# Design review: a minibinder for a Nocardia oxidoreductase

This site asks a binder to cover aromatic and aliphatic side chains while also accommodating a polar loop with exposed backbone. It belongs to a nitroreductase family deazaflavin-dependent oxidoreductase from Nocardia uniformis.

Target sequence: MNGRIGGHLPGWPSARILLLDHIGAKSGIHRTSPLMYHDEGEFVAVVASKGGQPTHPAWFHNLKANPDTTIQIDSAVQRVRARVATDAERDSLWQRCVAFYPGYEFFQRITRGRKIPIVILEPRE

Starting minibinder, 80 residues: QKKYKKKIIKVGGKSLEIQQPSPNDPYNFVLLDDDGEAIEFPVKNAKTPEDLKDLEFILSFFLSKKDTDKFIKKARKILQ

Backbone model:
């Protein structure tokens, strides 16, 4: 019996989980992290909120160092390239992300000045 | 009234933070690993056992069934 890998969250019908592959920027260790993602059609967005902690999550740094990676949504593995959303892109995405999960607004308030980044995952060949 | 309630449950080298930003807000569930990476997920409410199934699913990537059950049991007590 396999478990569900990525996909729909029953208690939050619009929210979904992907599995993000990333490589430790210093260690080189392969990691896989489950993250809520936001489907923007031509790309997905992931929010580096880290539960409101004052530092960026490790996966954010790892994706900056090694932006070509893979994600898994349900059974589908996709090749993606990560990039940090520009300020203009972030402002628009943030509003939509907060609409799905108001907790992002709370996390932003308690980070003690860390502006929570949004990472865009674009399909690649 | 600025109330920020946080409870931390530690099992198997992982910590689960359960946060309630204010009494009228839904809970935020944040899983912290040993490296300080935070993986958060929304739980709209925690009124029924079904409301914690998303938490159970996410925890299963990182914990044994036994440790997952332990986290869920403690989480239910905090939320009731």
């Amino acid at each position: 019996m396999n478990g569900r890998i990525g996909g729909h969250l029953p208690g939050w019908p619009s929210a979904r989980i992907l599995l993000l592959d990333h490589i430790g920027a210093k260690s080189g260790i392969h990691r896989t992290s489950p993250l809520m993602y936001h489907d923007e059609g031509e790309f997905v967005a992931v929010v580096a909120s880290k539960g409101g902690q004052p530092t960026h999550p490790a996966w954010f740094h790892n994706l900056k160092a090694n932006p070509d990676t893979t994600i898994q949504i349900d059974s589908a593995v996709q090749r993606v390239r990560a990039r940090v959303a520009t300020d203009a892109e972030r402002d628009s995405l943030w509003q939509r992300c907060v609409a799905f999960y108001p907790g992002y607004e709370f996390f932003q308030r308690i980070t003690r000045g860390r502006k929570i980044p949004i990472v865009i995952l674009e399909p690649r060949e | 009234q600025k109330k920020y309630k946080k409870k931390i449950i530690k099992v198997g080298g992982k910590s689960l933070e359960i946060q309630q930003p204010s009494p009228n807000d839904p809970y935020n569930f944040v899983l912290l690993d040993d490296d300080g990476e935070a993986i958060e997920f929304p739980v709209k409410n925690a009124k029924t056992p079904e409301d914690l199934k998303d938490l159970e699913f996410i925890l299963s990537f990182f914990l044994s069934k036994k440790d997952t059950d332990k986290f869920i049991k403690k989480a239910r007590k905090i939320l009731q």

All structures and outcomes here are model predictions, not experimental measurements.

The binder's strands face the target's S49–G51 loop and its aromatic Y101, F106 and F107, while the first binder helix covers target I5, L9 and I17. Each candidate is compared with the baseline, the best design so far. Residues belong to the binder unless marked as the target's.

## 1. V43M and F57L

Swapping in V43M and F57L leaves predicted binding about the same, so the baseline stays. In the helix, L57 trades a glancing contact with target I5 for packing on target L9, while loop residue 43 loses its faint touch on target W12. These modest hydrophobic exchanges appear to add little.

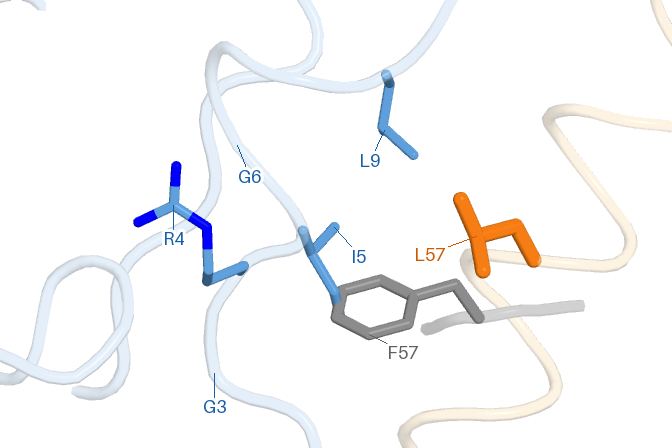
F57L near target I5 and L9, with the old side chain gray, the new one orange and target residues blue. Throughout, dashed lines are the polar contacts of just the one model drawn; a bond that most other predictions lack is treated as absent in the text.

## 2. K44M

K44M performs on a par with the baseline in silico and is not kept. Methionine at this loop position lies against target W12 as lysine does, suggesting that the contact needs no charge. Elsewhere, E40 loses its packing on target F107, and F61 on target I5.

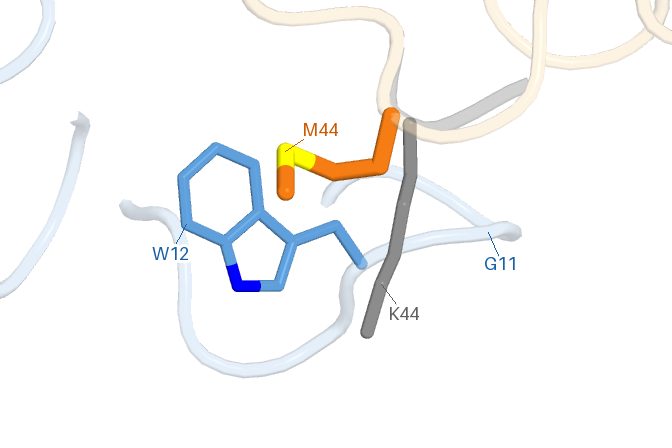
K44M beside target G11 and W12.

## 3. E40Q

With E40Q, predicted binding is essentially unchanged, and glutamate stays. On strand 4, E40 hydrogen-bonds to target S49 and the target G51 backbone. Glutamine gives up those bonds but packs against target G51 and F107, so the negative charge seems dispensable in this baseline.

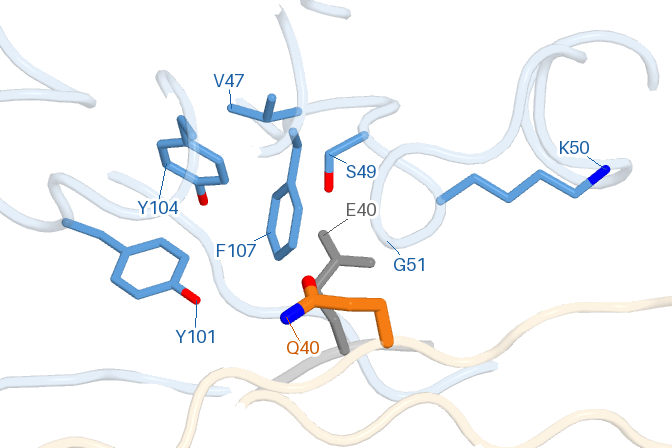
E40Q among target S49, K50, G51 and F107.

## 4. F41Y and I58Q

The candidate carrying F41Y and I58Q underperforms in silico and is dropped. It cannot be placed reliably, so its contacts are unknown. In the baseline, strand residue F41 grazes target Y101 and helix residue I58 rests on target I17. A polar amide may suit that hydrophobic spot poorly, though either swap could be responsible.

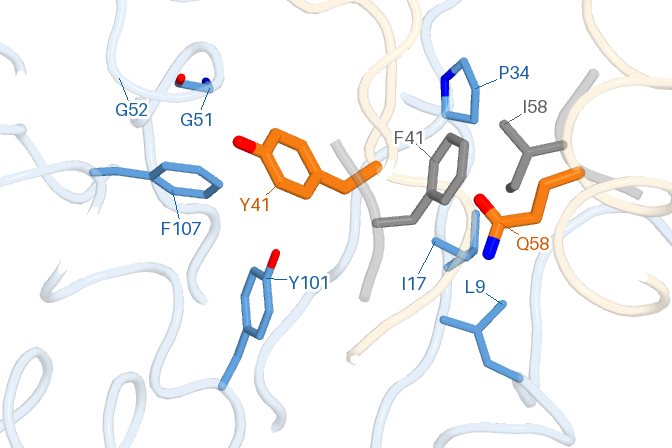
F41Y and I58Q laid onto the earlier pose, near target I17 and Y101.

## 5. E17Q and E40D

E17Q with E40D makes no appreciable difference to predicted binding, and neither is adopted. On strand 2, position 17 loses only a marginal contact with target Q53. The shorter D40 still bonds to target S49 and G51 and meets target F107, so this site apparently accepts either acid.

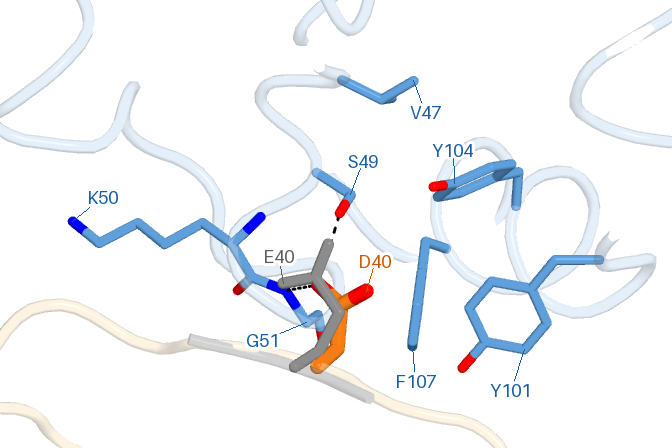
E40D among target S49, G51 and F107.

## 6. F41N and F57M

Together, F41N and F57M are predicted to weaken binding, leaving the baseline in place. The two phenylalanines only brush target Y101 and I5, respectively, and the candidate has no dependable pose, so contacts do not explain the loss. Both candidates that replace F41 suffer, which may reflect a role in the binder's own fold.

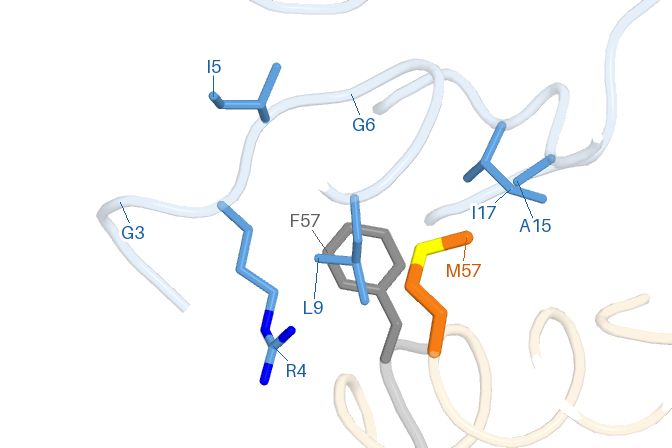
F57M near target I5, L9 and I17.

## 7. P21I, I39V, P42I and I58G

Predicted binding is far weaker with P21I, I39V, P42I and I58G, and the set is discarded. No trustworthy arrangement emerges. All the original residues make nonpolar contacts: P21 with target F106, I39 with target P34, P42 with target W12, M36 and Y101, and I58 with target I17. Removing prolines may loosen the loops, and glycine can destabilize a helix, but the effects cannot be separated.

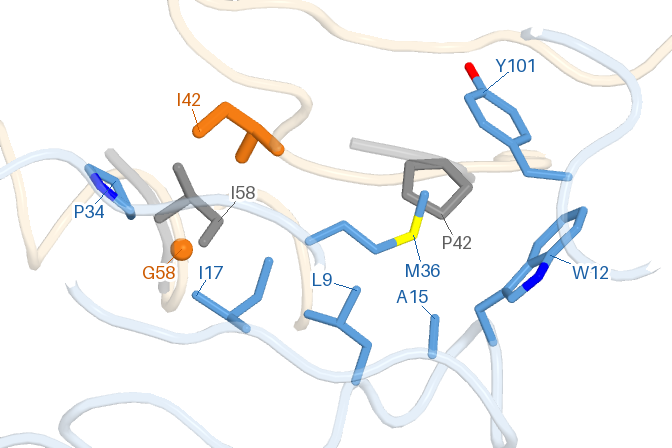
P42I and I58G laid onto the earlier pose, near target W12, I17, M36 and Y101.

## 8. Q19L and D54T

The pair Q19L and D54T outperforms the baseline in silico, and both swaps carry forward. On strand 2, position 19 exchanges a hydrogen bond to the target G51 backbone for packing on target F106. Helix position 54 leaves target L9 and G11 for target W12, and V30 also gains target F107. Covering aromatic surface plausibly repays the lost hydrogen bonds, though neither swap is tested alone.

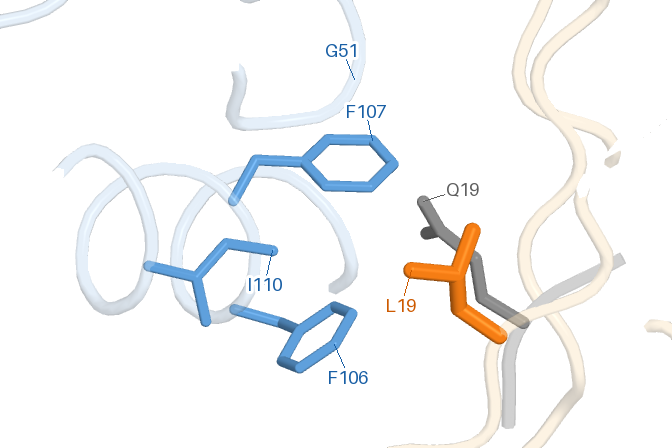
Q19L near target G51, F106 and F107.

## 9. P42I and K44W

P42I and K44W are predicted to weaken binding greatly and are set aside. In this loop, I42 loses proline's contacts with target M36 and Y101. K44, which in the current baseline packs on target F100 and bonds to its backbone, gives way to a tryptophan against target W12. The binder shifts and E40 loses target S49, suggesting that the bulkier loop no longer fits.

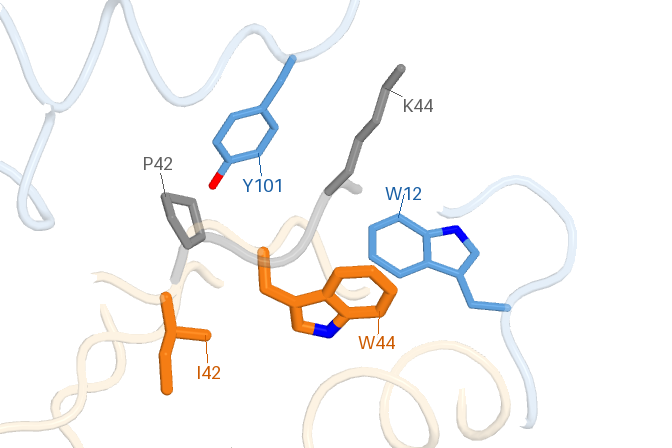
P42I and K44W near target W12 and Y101, with the old binder laid onto the new pose.

## 10. P21F and T54K

Combining P21F with T54K gives much weaker predicted binding, so the baseline holds. F21 reaches target G103 as well as target F106, and K54 retains target W12. However, the binder moves, taking L19 from target F106 to F107 and Y4 off target I110. The larger ring may gain contact at its neighbours' expense, although the added charge could also matter.

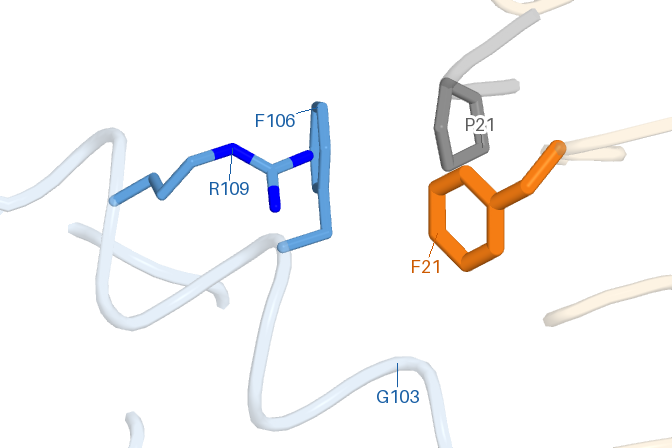
P21F beside target G103, F106 and R109.

## 11. Y4M, L19P, L32T and F61L

This candidate, with Y4M, L19P, L32T and F61L, underperforms badly in silico and goes no further. Its placement is uncertain. In the baseline, Y4 and L19 cover target F106, L32 skims target Q53, and F61 covers target I5 and L9. Smaller side chains may thin that packing, and proline, lacking a backbone NH, may disrupt strand 2.

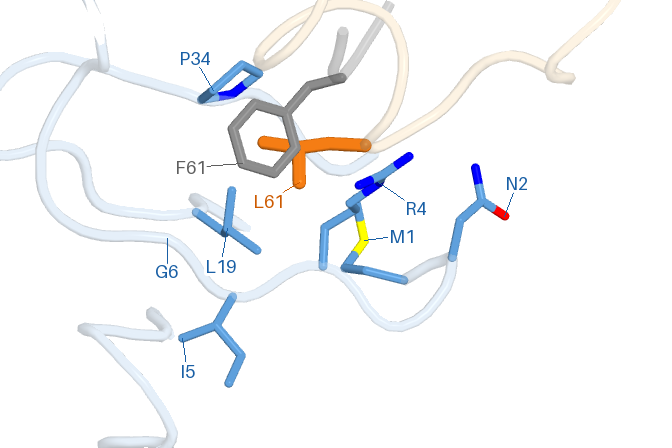
F61L near target R4, I5 and L19.

## 12. K14Y, N28F, L32Y and F62V

The swaps K14Y, N28F, L32Y and F62V are predicted to strengthen binding, and all enter the baseline. On strand 3, F28 replaces a hydrogen bond to target Y101 with packing across target Y101, P102 and G103. Y32 hydrogen-bonds to target Q53 and the target K50 backbone. Helix residue 62 leaves target P34 and just grazes target I5, while position 14 still makes no lasting contact. The strand 3 rings are the likeliest contributors, but neither is isolated.

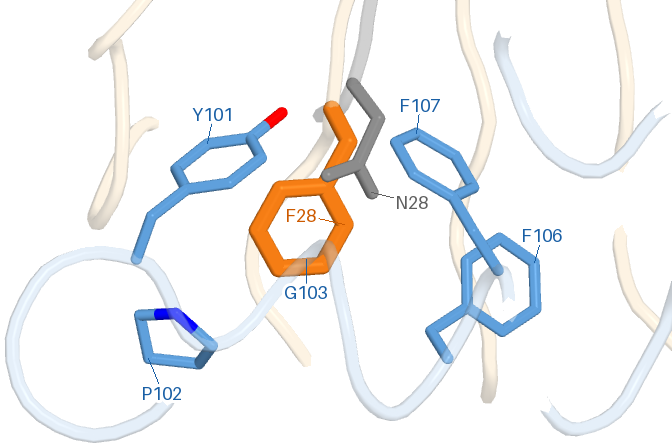
N28F beside target Y101, P102 and G103.

## 13. E40R and F57M

With E40R and F57M, predicted binding is far weaker, and both are rejected. M57 keeps phenylalanine's contact with target W12. R40 still bonds to target S49 and adds a main-chain bond with target M36, but loses the bonds to the target K50 and G51 backbone. Since glutamine is tolerated in candidate 3, arginine's length and positive charge beside target K50 are more plausible causes than lost bonds alone.

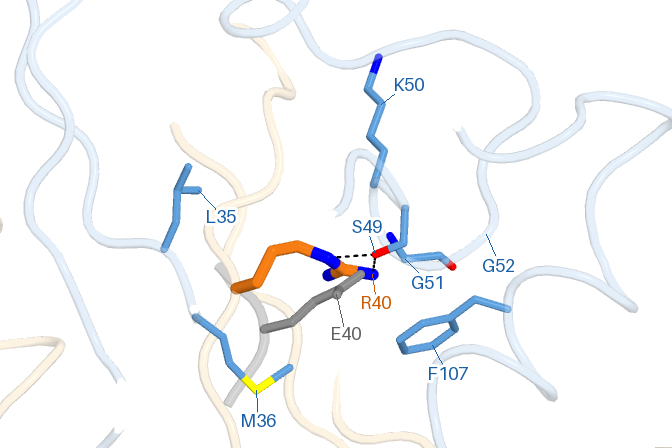
E40R among target M36, S49, K50 and G51.

## 14. F28N, I39V, P42V and F61G

The combination F28N, I39V, P42V and F61G underperforms by a wide margin in silico and is not retained. In a shifted pose, N28 regains its bond to target Y101 but loses target P102 and G103. V39 keeps target P34, V42 trades target W12, I17 and F100 for target Y101 and F107, and G61 leaves target L9. The loss of both rings and the proline may all contribute.

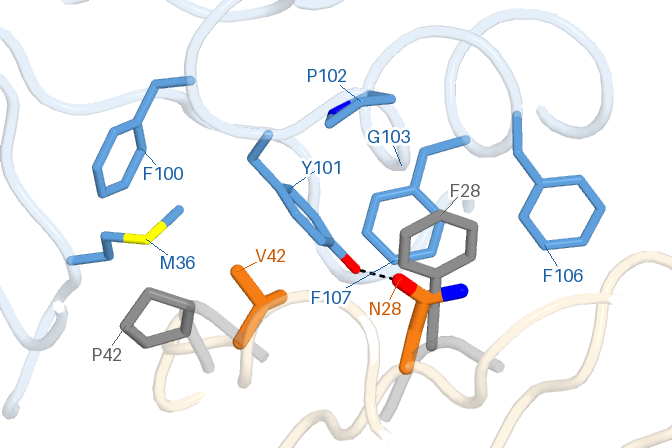
P42V and F28N near target M36, F100, Y101 and F107.

## 15. E37W and A38Y

E37W and A38Y, neighbours on strand 4, sharply weaken predicted binding, so the baseline stands. W37 abandons glutamate's bond to the target A58 backbone for target S33 and P34, while Y38 stays on target K50. The binder is displaced, separating Y32 from target Q53 and F28 from target P102. This stretch probably lacks room for both rings.

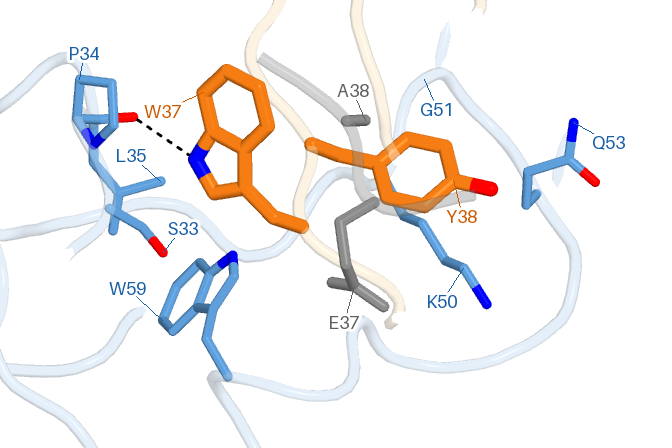
E37W and A38Y near target S33, P34, K50 and Q53.

## 16. I58Y

Predicted binding is stronger with I58Y, which joins the baseline. Isoleucine here packs on target W12, whereas tyrosine lies against target I17 and hydrogen-bonds to the backbone of target S14 and A15. This lone swap earns the credit, probably because it offers both a nonpolar ring and a hydroxyl that reaches exposed backbone.

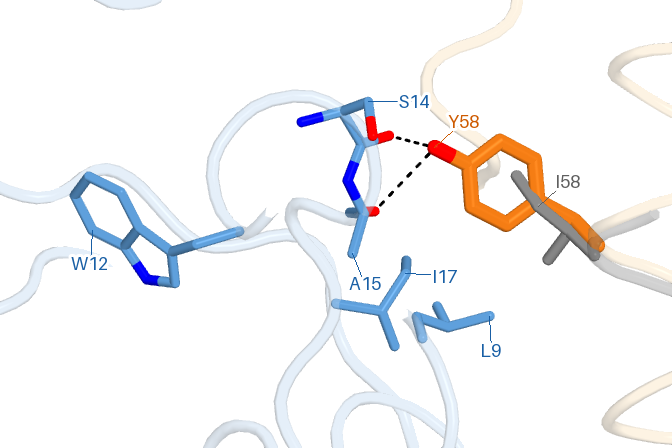
I58Y among target W12, S14, A15 and I17.

## 17. E40Q, V43L, Y58F and S60D

E40Q, V43L, Y58F and S60D together underperform heavily in silico and are left out. F58 keeps target I17 but loses the backbone bonds, and Q40 keeps target S49 but loses target K50 and G51. Position 43 still only brushes target Y101, and helix position 60 has no stable partner before or after. Losing both sets of backbone bonds may explain the drop, though no single swap can be blamed.

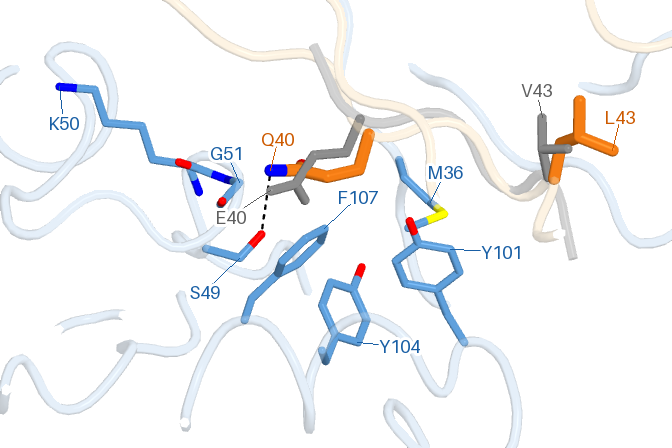
E40Q and V43L near target S49, K50, G51 and Y101.

## What this target wants

Candidate 16 is the best overall, carrying K14Y, Q19L, N28F, L32Y, D54T, I58Y and F62V. It far outperforms the start in silico, and its interface is confidently modelled.

Final sequence: QKKYKKKIIKVGGYSLEILQPSPNDPYFFVLYDDDGEAIEFPVKNAKTPEDLKTLEFYLSFVLSKKDTDKFIKKARKILQ

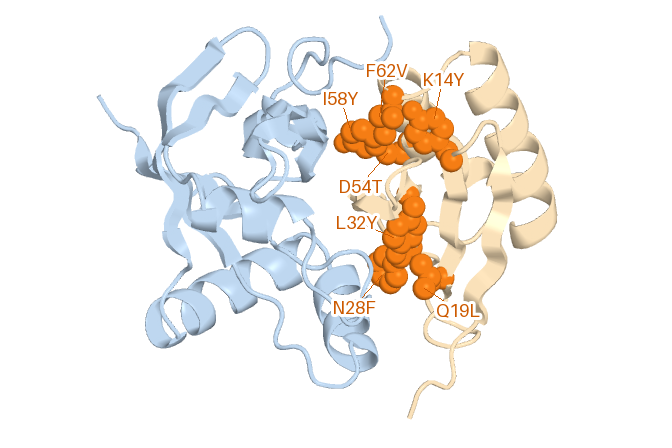
The final complex, with the target pale blue, the binder pale orange and side chains that differ from the start as orange spheres.

The predictions favor nonpolar cover for the target's Y101–I110 region, supplied by Y4, L19, P21, F28 and V30. They also favor hydrophobic residues at 57, 61 and 62 over target I5 and L9, and at 39 over target P34.

Tyrosine suits places where packing and hydrogen bonding are both within reach, most clearly at 58 and probably at 32. E40 engages the target's S49–G51 loop, although aspartate and glutamine are tolerated in the starting design. D35 forms a salt bridge with target R31, while E37 and K44 bond to the backbone of target A58 and F100, respectively.

The cautions come from combined swaps and are less certain. The predictions favor keeping P21, F41 and P42, and avoiding arginine at 40, paired large rings at 37 and 38, proline in strand 2, and glycine on the helix's binding face.